Q: What surface of the target does the binder cover?

A: A mostly helical patch, with adjoining strand and loop residues, on a RelE/ParE family toxin from a bacterial type II toxin-antitoxin system. The binder is a nanobody. All structures and changes in binding here are predictions, not measurements.

Q: The target sequence is: MRIFKTRHFQRWVRKTALSDAALRKAVQEMTAGLIDTDLGGGVVKKRIGLAGRGKRGGARTLVATNKGNRWFFLFGFEKSERDNIGGDELQALQAYAADLLLLSAAHLDAAVADGALLEITDD

The starting nanobody is: QVQLVESGGGLVQAGGSLRLSCAASGRTFSVLTMGWFRQAPGKEREFVAAIFLQSGTTYYADSVKGRFTISRDNAKNTVYLQMNSLKPEDTAVYYCAARGVGFGSVRGPEGYDYWGQGTQVTVSS

The predicted pose of the binder on its target:
Amino acid sequence: MRIFKTRHFQRWVRKTALSDAALRKAVQEMTAGLIDTDLGGGVVKKRIGLAGRGKRGGARTLVATNKGNRWFFLFGFEKSERDNIGGDELQALQAYAADLLLLSAAHLDAAVADGALLEITDD
Amino acid sequence: QVQLVESGGGLVQAGGSLRLSCAASGRTFSVLTMGWFRQAPGKEREFVAAIFLQSGTTYYADSVKGRFTISRDNAKNTVYLQMNSLKPEDTAVYYCAARGVGFGSVRGPEGYDYWGQGTQVTVSS
Repeated sequence: MRIFKTRHFQRWVRKTALSDAALRKAVQEMTAGLIDTDLGGGVVKKRIGLAGRGKRGGARTLVATNKGNRWFFLFGFEKSERDNIGGDELQALQAYAADLLLLSAAHLDAAVADGALLEITDD
Repeated sequence: QVQLVESGGGLVQAGGSLRLSCAASGRTFSVLTMGWFRQAPGKEREFVAAIFLQSGTTYYADSVKGRFTISRDNAKNTVYLQMNSLKPEDTAVYYCAARGVGFGSVRGPEGYDYWGQGTQVTVSS
């Protein structure tokens, strides 16, 4: 099982208290079926709580996945910033998900080496 | 990095056709989306068309739908814009653009990391 962040997601997540450990836990929950919204086309929405923050509200993340061995954190936002995804925006997101999910392991390795994707590992 | 080289611009009569090409070179394995934008003098750069290279999904501006077709040749790392039924309003510099993994609208120029030099398309009446 491999978990990735896009560069766009990384720029956003750096401004939050979310750790790679929190992102891995969210993937474990999603593999157990705990997904907030299935948007179709390989895109799911997952809320991730912020530890020690109480009722500050969680982050919303949009994740491309085959619900198995591939998980890509694409986008993150707080509920106050966005509540809905526009039609054109969702269609573009689903196209990105389809493209990401077609990448071979060799292409993923090259994308990580190039810095186009950041891989979340336990090391 | 990725370099984009455009070709195929020129002068054409209204109602005519033209085919633009954009060849990508460099670290092309990281490019997931390619598109075309255009800019007429005194106007902002506007979206024309985009294609997702793995899936083949396409997007078009309303003003070109039915007249322009974007396509790809992955073996050559090249995208094409077939422009049919050209109008004087299509006169602009056409820019090829490319992006890697990212989120957001393919219609906004700010989401694209790499750009070509532009090629002039002039449609005479």

How are the trials compared?

A: Each mutates the incumbent, the best design so far, and is judged against it. Numbering is sequential along each chain, with no antibody scheme.

Q: The first trial changes binder Arg27 to Tyr in CDR1, and Phe52 to Ile and Tyr59 to Lys in CDR2. Arg27 forms a salt bridge with target Asp114, Phe52 rests against target Ala95, Tyr96 and Asp99, and Tyr59 hydrogen-bonds to target Gln91's backbone. What is the predicted effect on binding?

A: Decline. The variant cannot be placed reliably, so no single mutation takes the blame. The starting design stays.

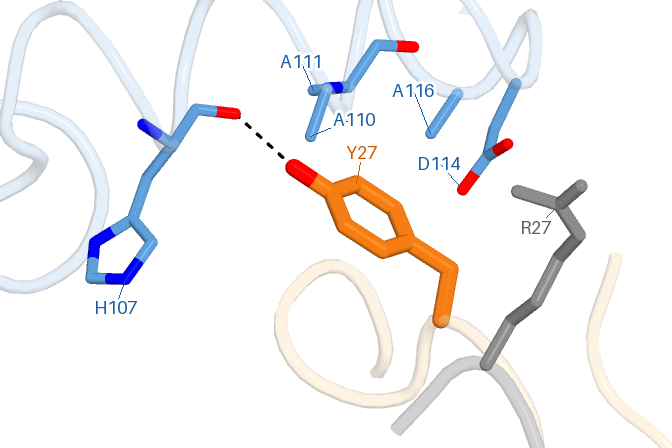
Binder Arg27 to Tyr near target Ala110 and Asp114, with the old side chain gray, the new one orange and target residues blue. Only one of the repeated predictions is pictured each time, with dashes for its possible hydrogen bonds; the description keeps to bonds found in a majority of the models.

Q: Next come binder Phe52 to Trp and, in CDR3, Arg99 to Leu and Gly100 to Phe. All three original residues meet target Tyr96: Phe52 by packing, Arg99 by packing and a hydrogen bond, Gly100 only glancingly. Does this disrupt association?

A: Yes, predicted association suffers, and no dependable pose emerges. Crowding around target Tyr96 is one possible cause.

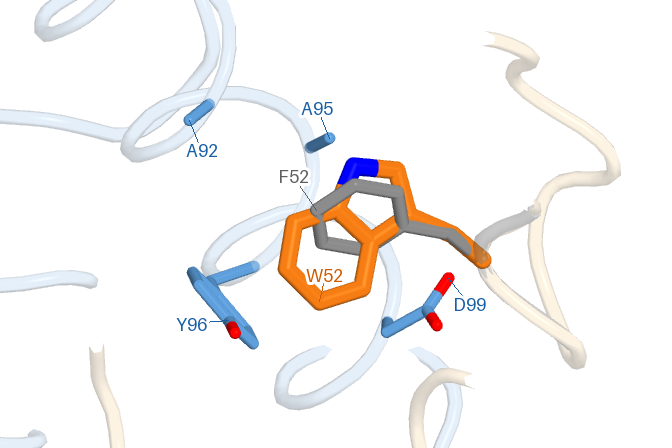
Binder Phe52 to Trp, overlaid on the incumbent's pose, near target Ala95, Tyr96 and Asp99.

Q: Binder Ser55, in CDR2, hydrogen-bonds to target Asp99 through both backbone and side chain. What would you expect Ser55 to Thr to do to binding?

A: Probably weaken it. Its placement is uncertain. Threonine keeps a hydroxyl, so its extra methyl may fit this turn poorly.

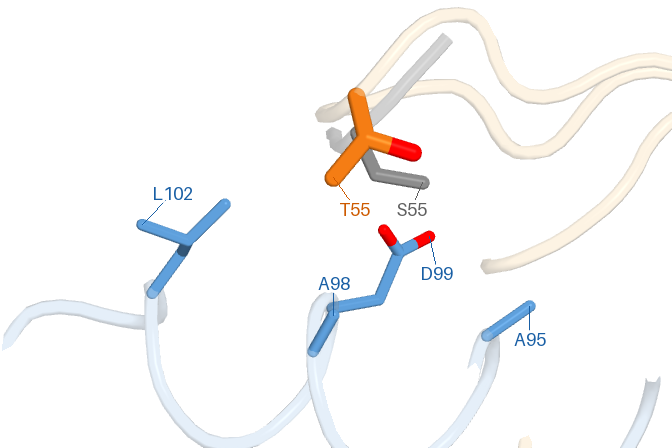
Binder Ser55 to Thr, overlaid on the incumbent's pose, near target Ala95 and Asp99.

Q: Binder Gln54 makes a backbone hydrogen bond to target Asp99 and lies against target Leu102 and Leu103. How would you sum up Gln54 to Asp?

A: A predicted decline. The new contacts are unresolved, but a negative charge plausibly sits badly beside an aspartate and leucines.

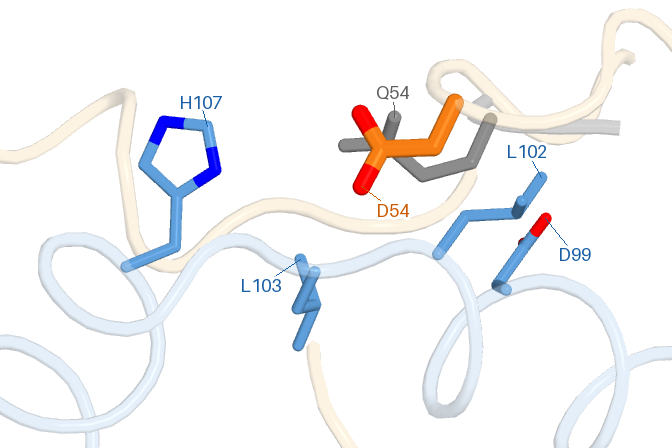
Binder Gln54 to Asp near target Asp99, Leu102 and Leu103.

Q: In the binder's CDR3, take Val101 to Ala, Phe103 to Leu and Asp113 to Glu. Val101 touches target Thr6, Leu100 and Leu117; Phe103 touches target His8, Phe75, Glu89 and Leu93; Asp113 has no steady partner. Is association disrupted?

A: Yes, it is predicted to weaken, with no clear pose. The smaller side chains may leave nonpolar surface uncovered.

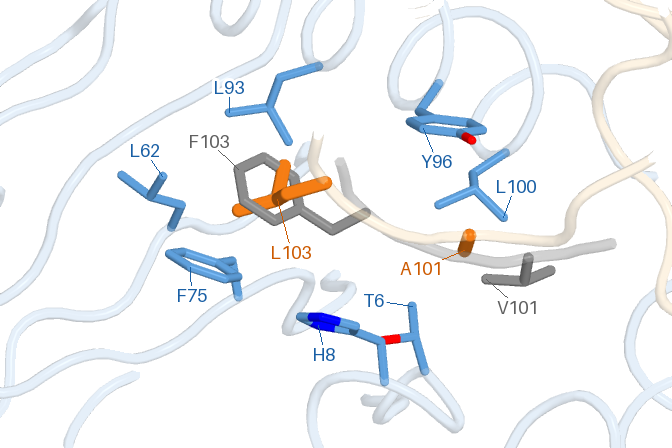
Binder Phe103 to Leu and Val101 to Ala near target Thr6, Phe75 and Leu100.

Q: Now binder Val101 to Met, Gly102 to Ser and Phe103 to Pro. Val101 and Phe103 have those same contacts, and Gly102 grazes target Tyr96. What do you expect for binding?

A: Probably a large gain, and this becomes the incumbent. Met101 reaches target Ala111 and Leu117, Pro103 fits against target Thr6, Phe75 and Tyr96, and both Met101 and Ser102 make backbone hydrogen bonds to that tyrosine, while binder Arg99 loses its bond to it. Binder Phe29, Leu32 and Val106 gain contact with target His107, Tyr96 and Ala92, respectively. Proline restricts backbone motion and methionine is long and adaptable, so the loop may settle better, but the credit belongs to the set.

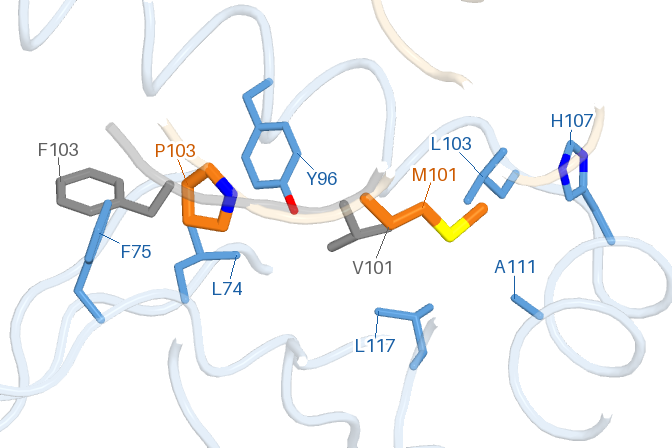
Binder Phe103 to Pro and Val101 to Met near target Phe75, Tyr96, Ala111 and Leu117.

Q: Consider binder Ser55 to Asp, Tyr59 to Phe and Pro103 to Phe. Ser55 bonds to target Asp99, Tyr59 to target Gln91's backbone, and Pro103 touches target Thr6, Phe75 and Tyr96. Briefly, what is the predicted consequence?

A: A steep decline, without a trustworthy pose. Repulsion from target Asp99 or loss of proline's constraint could contribute.

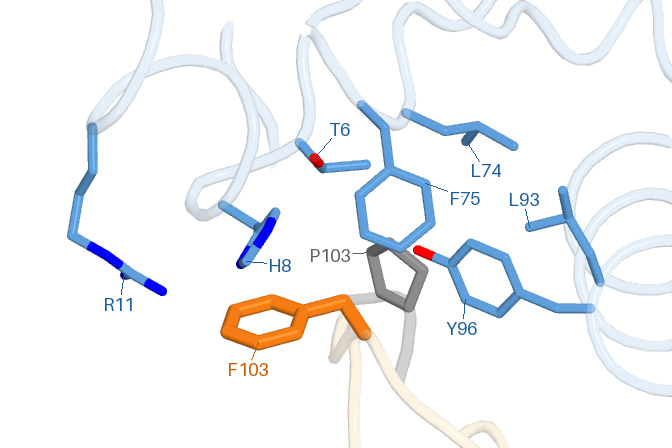
Binder Pro103 to Phe, overlaid on the incumbent's pose, near target His8, Phe75 and Tyr96.

Q: Does binder Ser55 to Gly, removing the side chain that bonds to target Asp99, disrupt association?

A: Yes, modelled association weakens. The backbone bond survives, but the side-chain bond goes, as does binder Phe29's packing against target His107. Those losses may matter, though threonine suggests that a hydroxyl alone is insufficient.

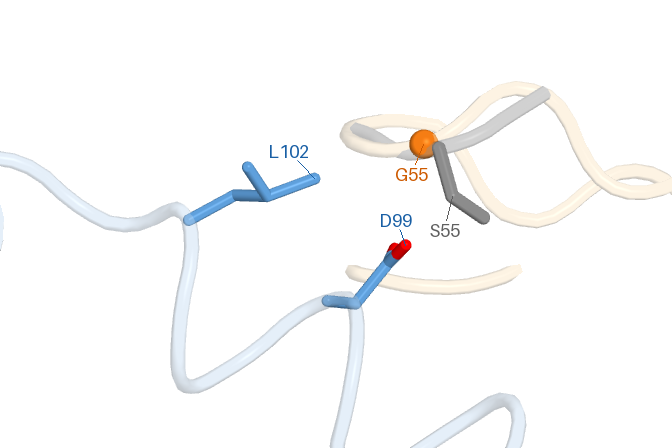
Binder Ser55 to Gly near target Asp99 and Leu102.

Q: What should binder Leu32 to Trp, Phe52 to Tyr and Leu53 to Tyr do to binding? Leu32, in CDR1, touches target Tyr96 and Leu100, Phe52 covers target Ala95, Tyr96 and Asp99, and Leu53's backbone bonds to that aspartate.

A: Probably weaken it greatly. No arrangement is convincing; the enlarged side chains may not fit against the helix.

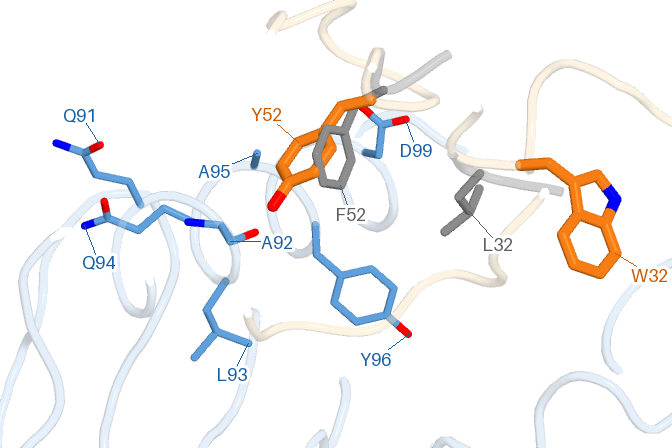
Binder Leu32 to Trp and Phe52 to Tyr, overlaid on the incumbent's pose, near target Ala95, Tyr96 and Asp99.

Q: And binder Phe52 to Tyr alone, over target Ala95, Tyr96 and Asp99? Describe the prediction briefly.

A: A large decline. The ring keeps those neighbours, and binder Leu32 and Met101 gain target Leu103 and Ala116, respectively. However, binder Leu53 loses its backbone bond to target Asp99, and binder Val106 leaves target Ala92. Accommodating the hydroxyl probably shifts the surrounding interface.

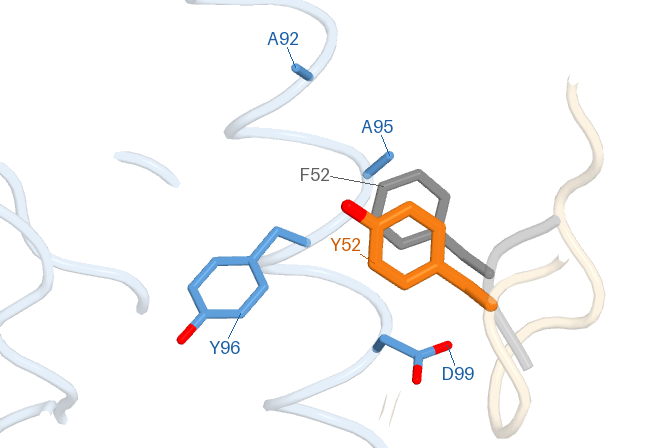
Binder Phe52 to Tyr near target Ala92, Ala95, Tyr96 and Asp99.

Q: Binder Pro103 sits against target Thr6, Phe75 and Tyr96. Does Pro103 to Ala disrupt association?

A: Yes, severely, in the prediction. Alanine retains only target Tyr96, and binder Phe29 stops packing against target His107. The proline ring seems to supply both contact surface and loop shape.

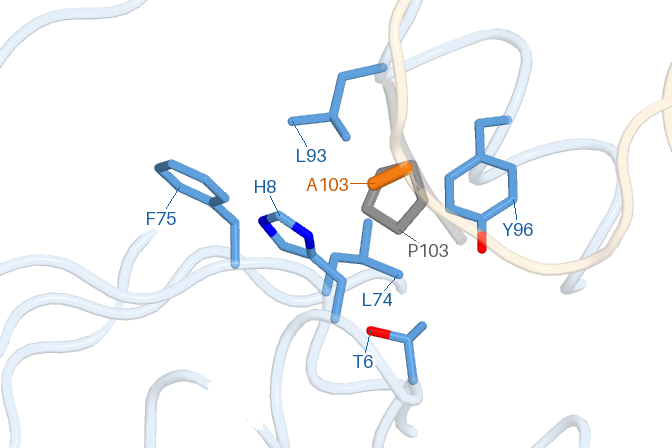
Binder Pro103 to Ala near target Thr6, Phe75 and Tyr96.

Q: Next are binder Phe29 to Arg, Leu32 to Arg and Ser102 to Ile. Phe29 touches target His107, Ala110 and Asp114, Leu32 touches target Tyr96 and Leu100, and Ser102's backbone bonds to that tyrosine. What might these do to binding?

A: Probably weaken it sharply. The pose is unsettled, so the cost of burying charge against nonpolar surface is only a possible explanation.

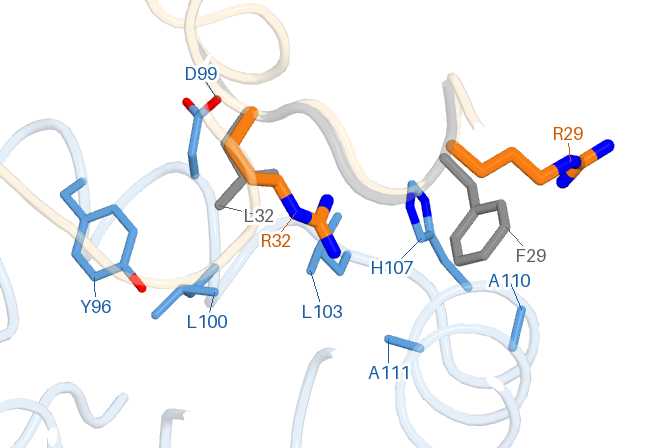
Binder Phe29 to Arg and Leu32 to Arg, overlaid on the incumbent's pose, near target Tyr96, Leu100 and His107.

Q: Take binder Ser55 to Gly, Met101 to Leu and Pro103 to Phe. Ser55 bonds to target Asp99, Met101 lies against target Ala111 and Leu117, and Pro103 meets target Thr6, Phe75 and Tyr96. Your short verdict?

A: A large predicted decline, with no reliable placement. This fits a preference for proline at 103, but leucine's own effect is unknown.

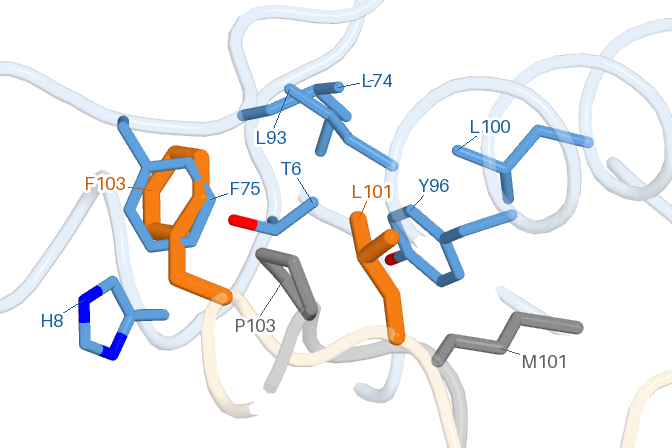
Binder Met101 to Leu and Pro103 to Phe, overlaid on the incumbent's pose, near target Phe75, Tyr96 and Leu100.

Q: Does binder Pro103 to Gly, removing the ring beside target Thr6, Phe75 and Tyr96, disrupt association?

A: Yes, computed association weakens. The ring's packing disappears, although glycine makes a backbone hydrogen bond to target Tyr96 and binder Tyr59 gains target Ala92. These may partly compensate, which could explain why alanine fares worse.

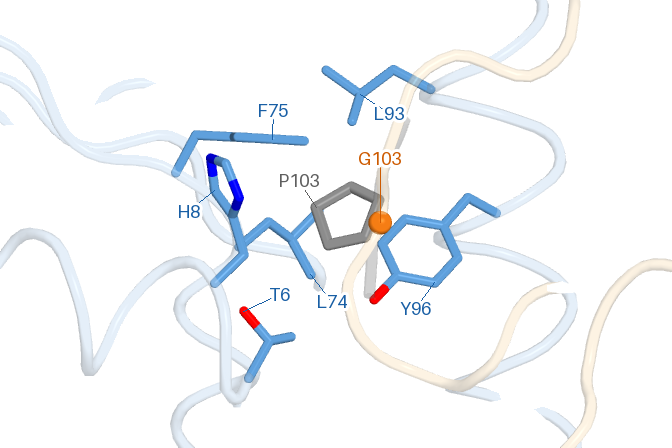
Binder Pro103 to Gly near target Thr6, Phe75 and Tyr96.

Q: What would you expect binder Ser55 to Asn to do to binding, given serine's hydrogen bonds to target Asp99?

A: Probably weaken it. Asparagine keeps those bonds and adds one to target Ala95's backbone, so the contacts do not explain the result.

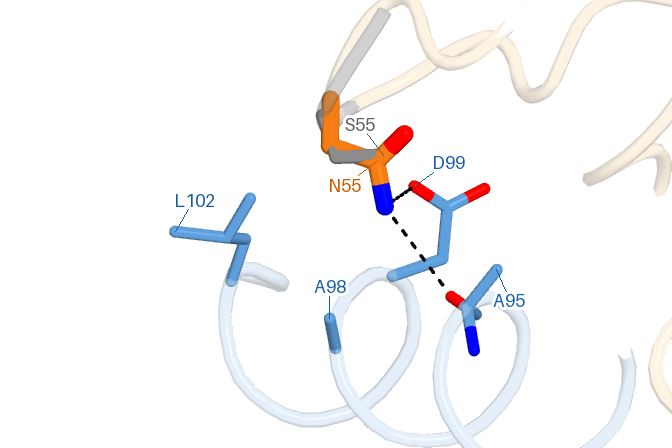
Binder Ser55 to Asn near target Ala95 and Asp99.

Q: Binder Tyr59 hydrogen-bonds to target Gln91's backbone. What is predicted for Tyr59 to Phe?

A: Improvement. Phe59 joins the incumbent. The hydrogen bond is gone, but the ring now lies against target Gln91, Ala92 and Ala95. This alanine-rich stretch apparently rewards nonpolar contact more than that bond.

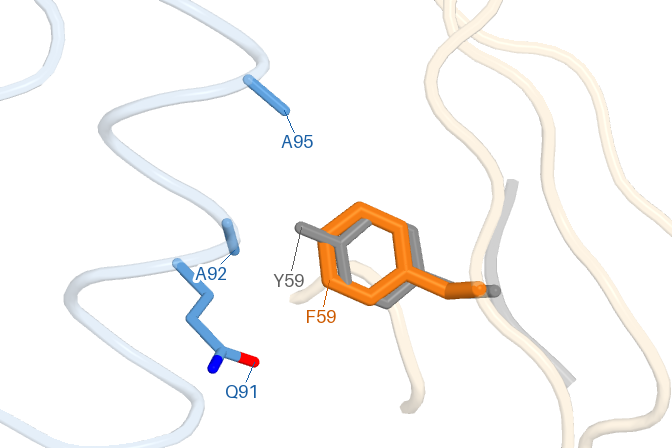
Binder Tyr59 to Phe near target Gln91, Ala92 and Ala95.

Q: Now binder Thr33 to Leu, Gln54 to Tyr and Ser55 to Gly. Thr33, in CDR1, has no steady partner, Gln54 touches target Asp99, Leu102 and Leu103, and Ser55 bonds to that aspartate. Is association disrupted?

A: No, predicted association is promoted, and all three enter the incumbent. Tyr54 keeps glutamine's contacts and adds target His107, Gly55 keeps the backbone bond, and binder Leu32 gains target Leu103. Leu33 makes no lasting contact. An aromatic ring may suit the leucine patch, but no trial isolates it. Gly55 alone is unfavorable in an earlier background, so its companions may offset or alter its effect.

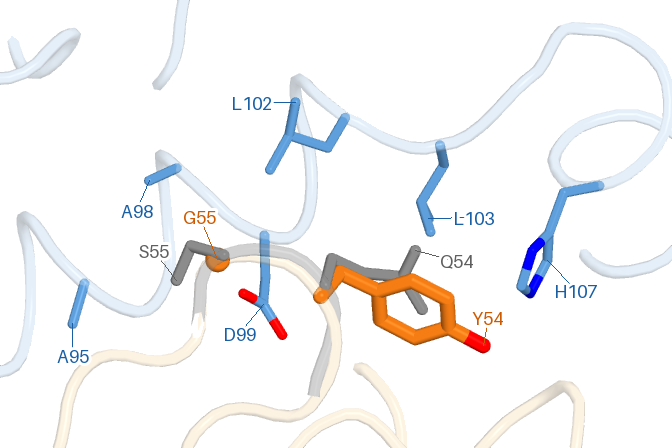
Binder Gln54 to Tyr and Ser55 to Gly near target Asp99, Leu102, Leu103 and His107.

Q: Binder Arg27 forms a salt bridge with target Asp114. What would Arg27 to Ala do to binding, if anything?

A: Probably nothing much, so the incumbent keeps arginine. The bridge vanishes, along with binder Leu32's contact with target Leu103 and binder Ser102's bond to target His8's backbone. Salt bridges exposed to water often contribute little, which may apply here.

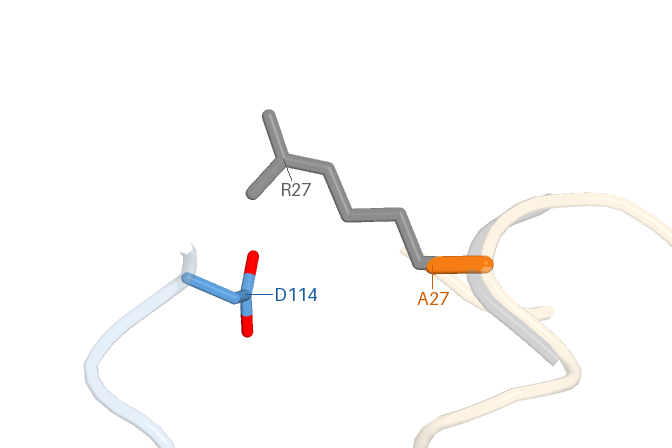
Binder Arg27 to Ala near target Asp114.

Q: Which design is best overall?

A: The one carrying Thr33 to Leu, Gln54 to Tyr, Ser55 to Gly, Tyr59 to Phe, Val101 to Met, Gly102 to Ser and Phe103 to Pro. It is predicted to bind far better than the start, with a confidently modelled interface.

Its sequence is: QVQLVESGGGLVQAGGSLRLSCAASGRTFSVLLMGWFRQAPGKEREFVAAIFLYGGTTFYADSVKGRFTISRDNAKNTVYLQMNSLKPEDTAVYYCAARGMSPGSVRGPEGYDYWGQGTQVTVSS

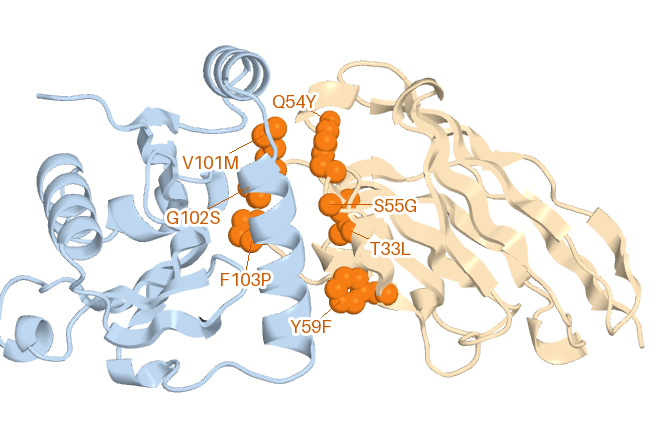
The final complex, with the target pale blue, the binder pale orange and side chains that differ from the start as orange spheres.

Q: What does this target want from a binder?

A: The predictions favor closely fitted nonpolar side chains around backbone hydrogen bonds to target Tyr96 and Asp99. In the binder's CDR3, that means proline at 103 against target Phe75 and Tyr96, accompanied by Met101 and Ser102, whose separate contributions are unknown. In CDR2, they favor phenylalanine over tyrosine at 52 and 59, with the backbone of 53 to 55 holding target Asp99. Serine is preferred among single changes at 55, while glycine works alongside Tyr54 and Leu33. In CDR1, Phe29 and Leu32 supply nonpolar contact, and Arg27 appears dispensable.

They disfavor aspartate at binder position 54, threonine or asparagine at 55, and replacing Pro103. On the weaker evidence of combined mutations, they also disfavor positive charge at 29 and 32 and extra bulk at 32.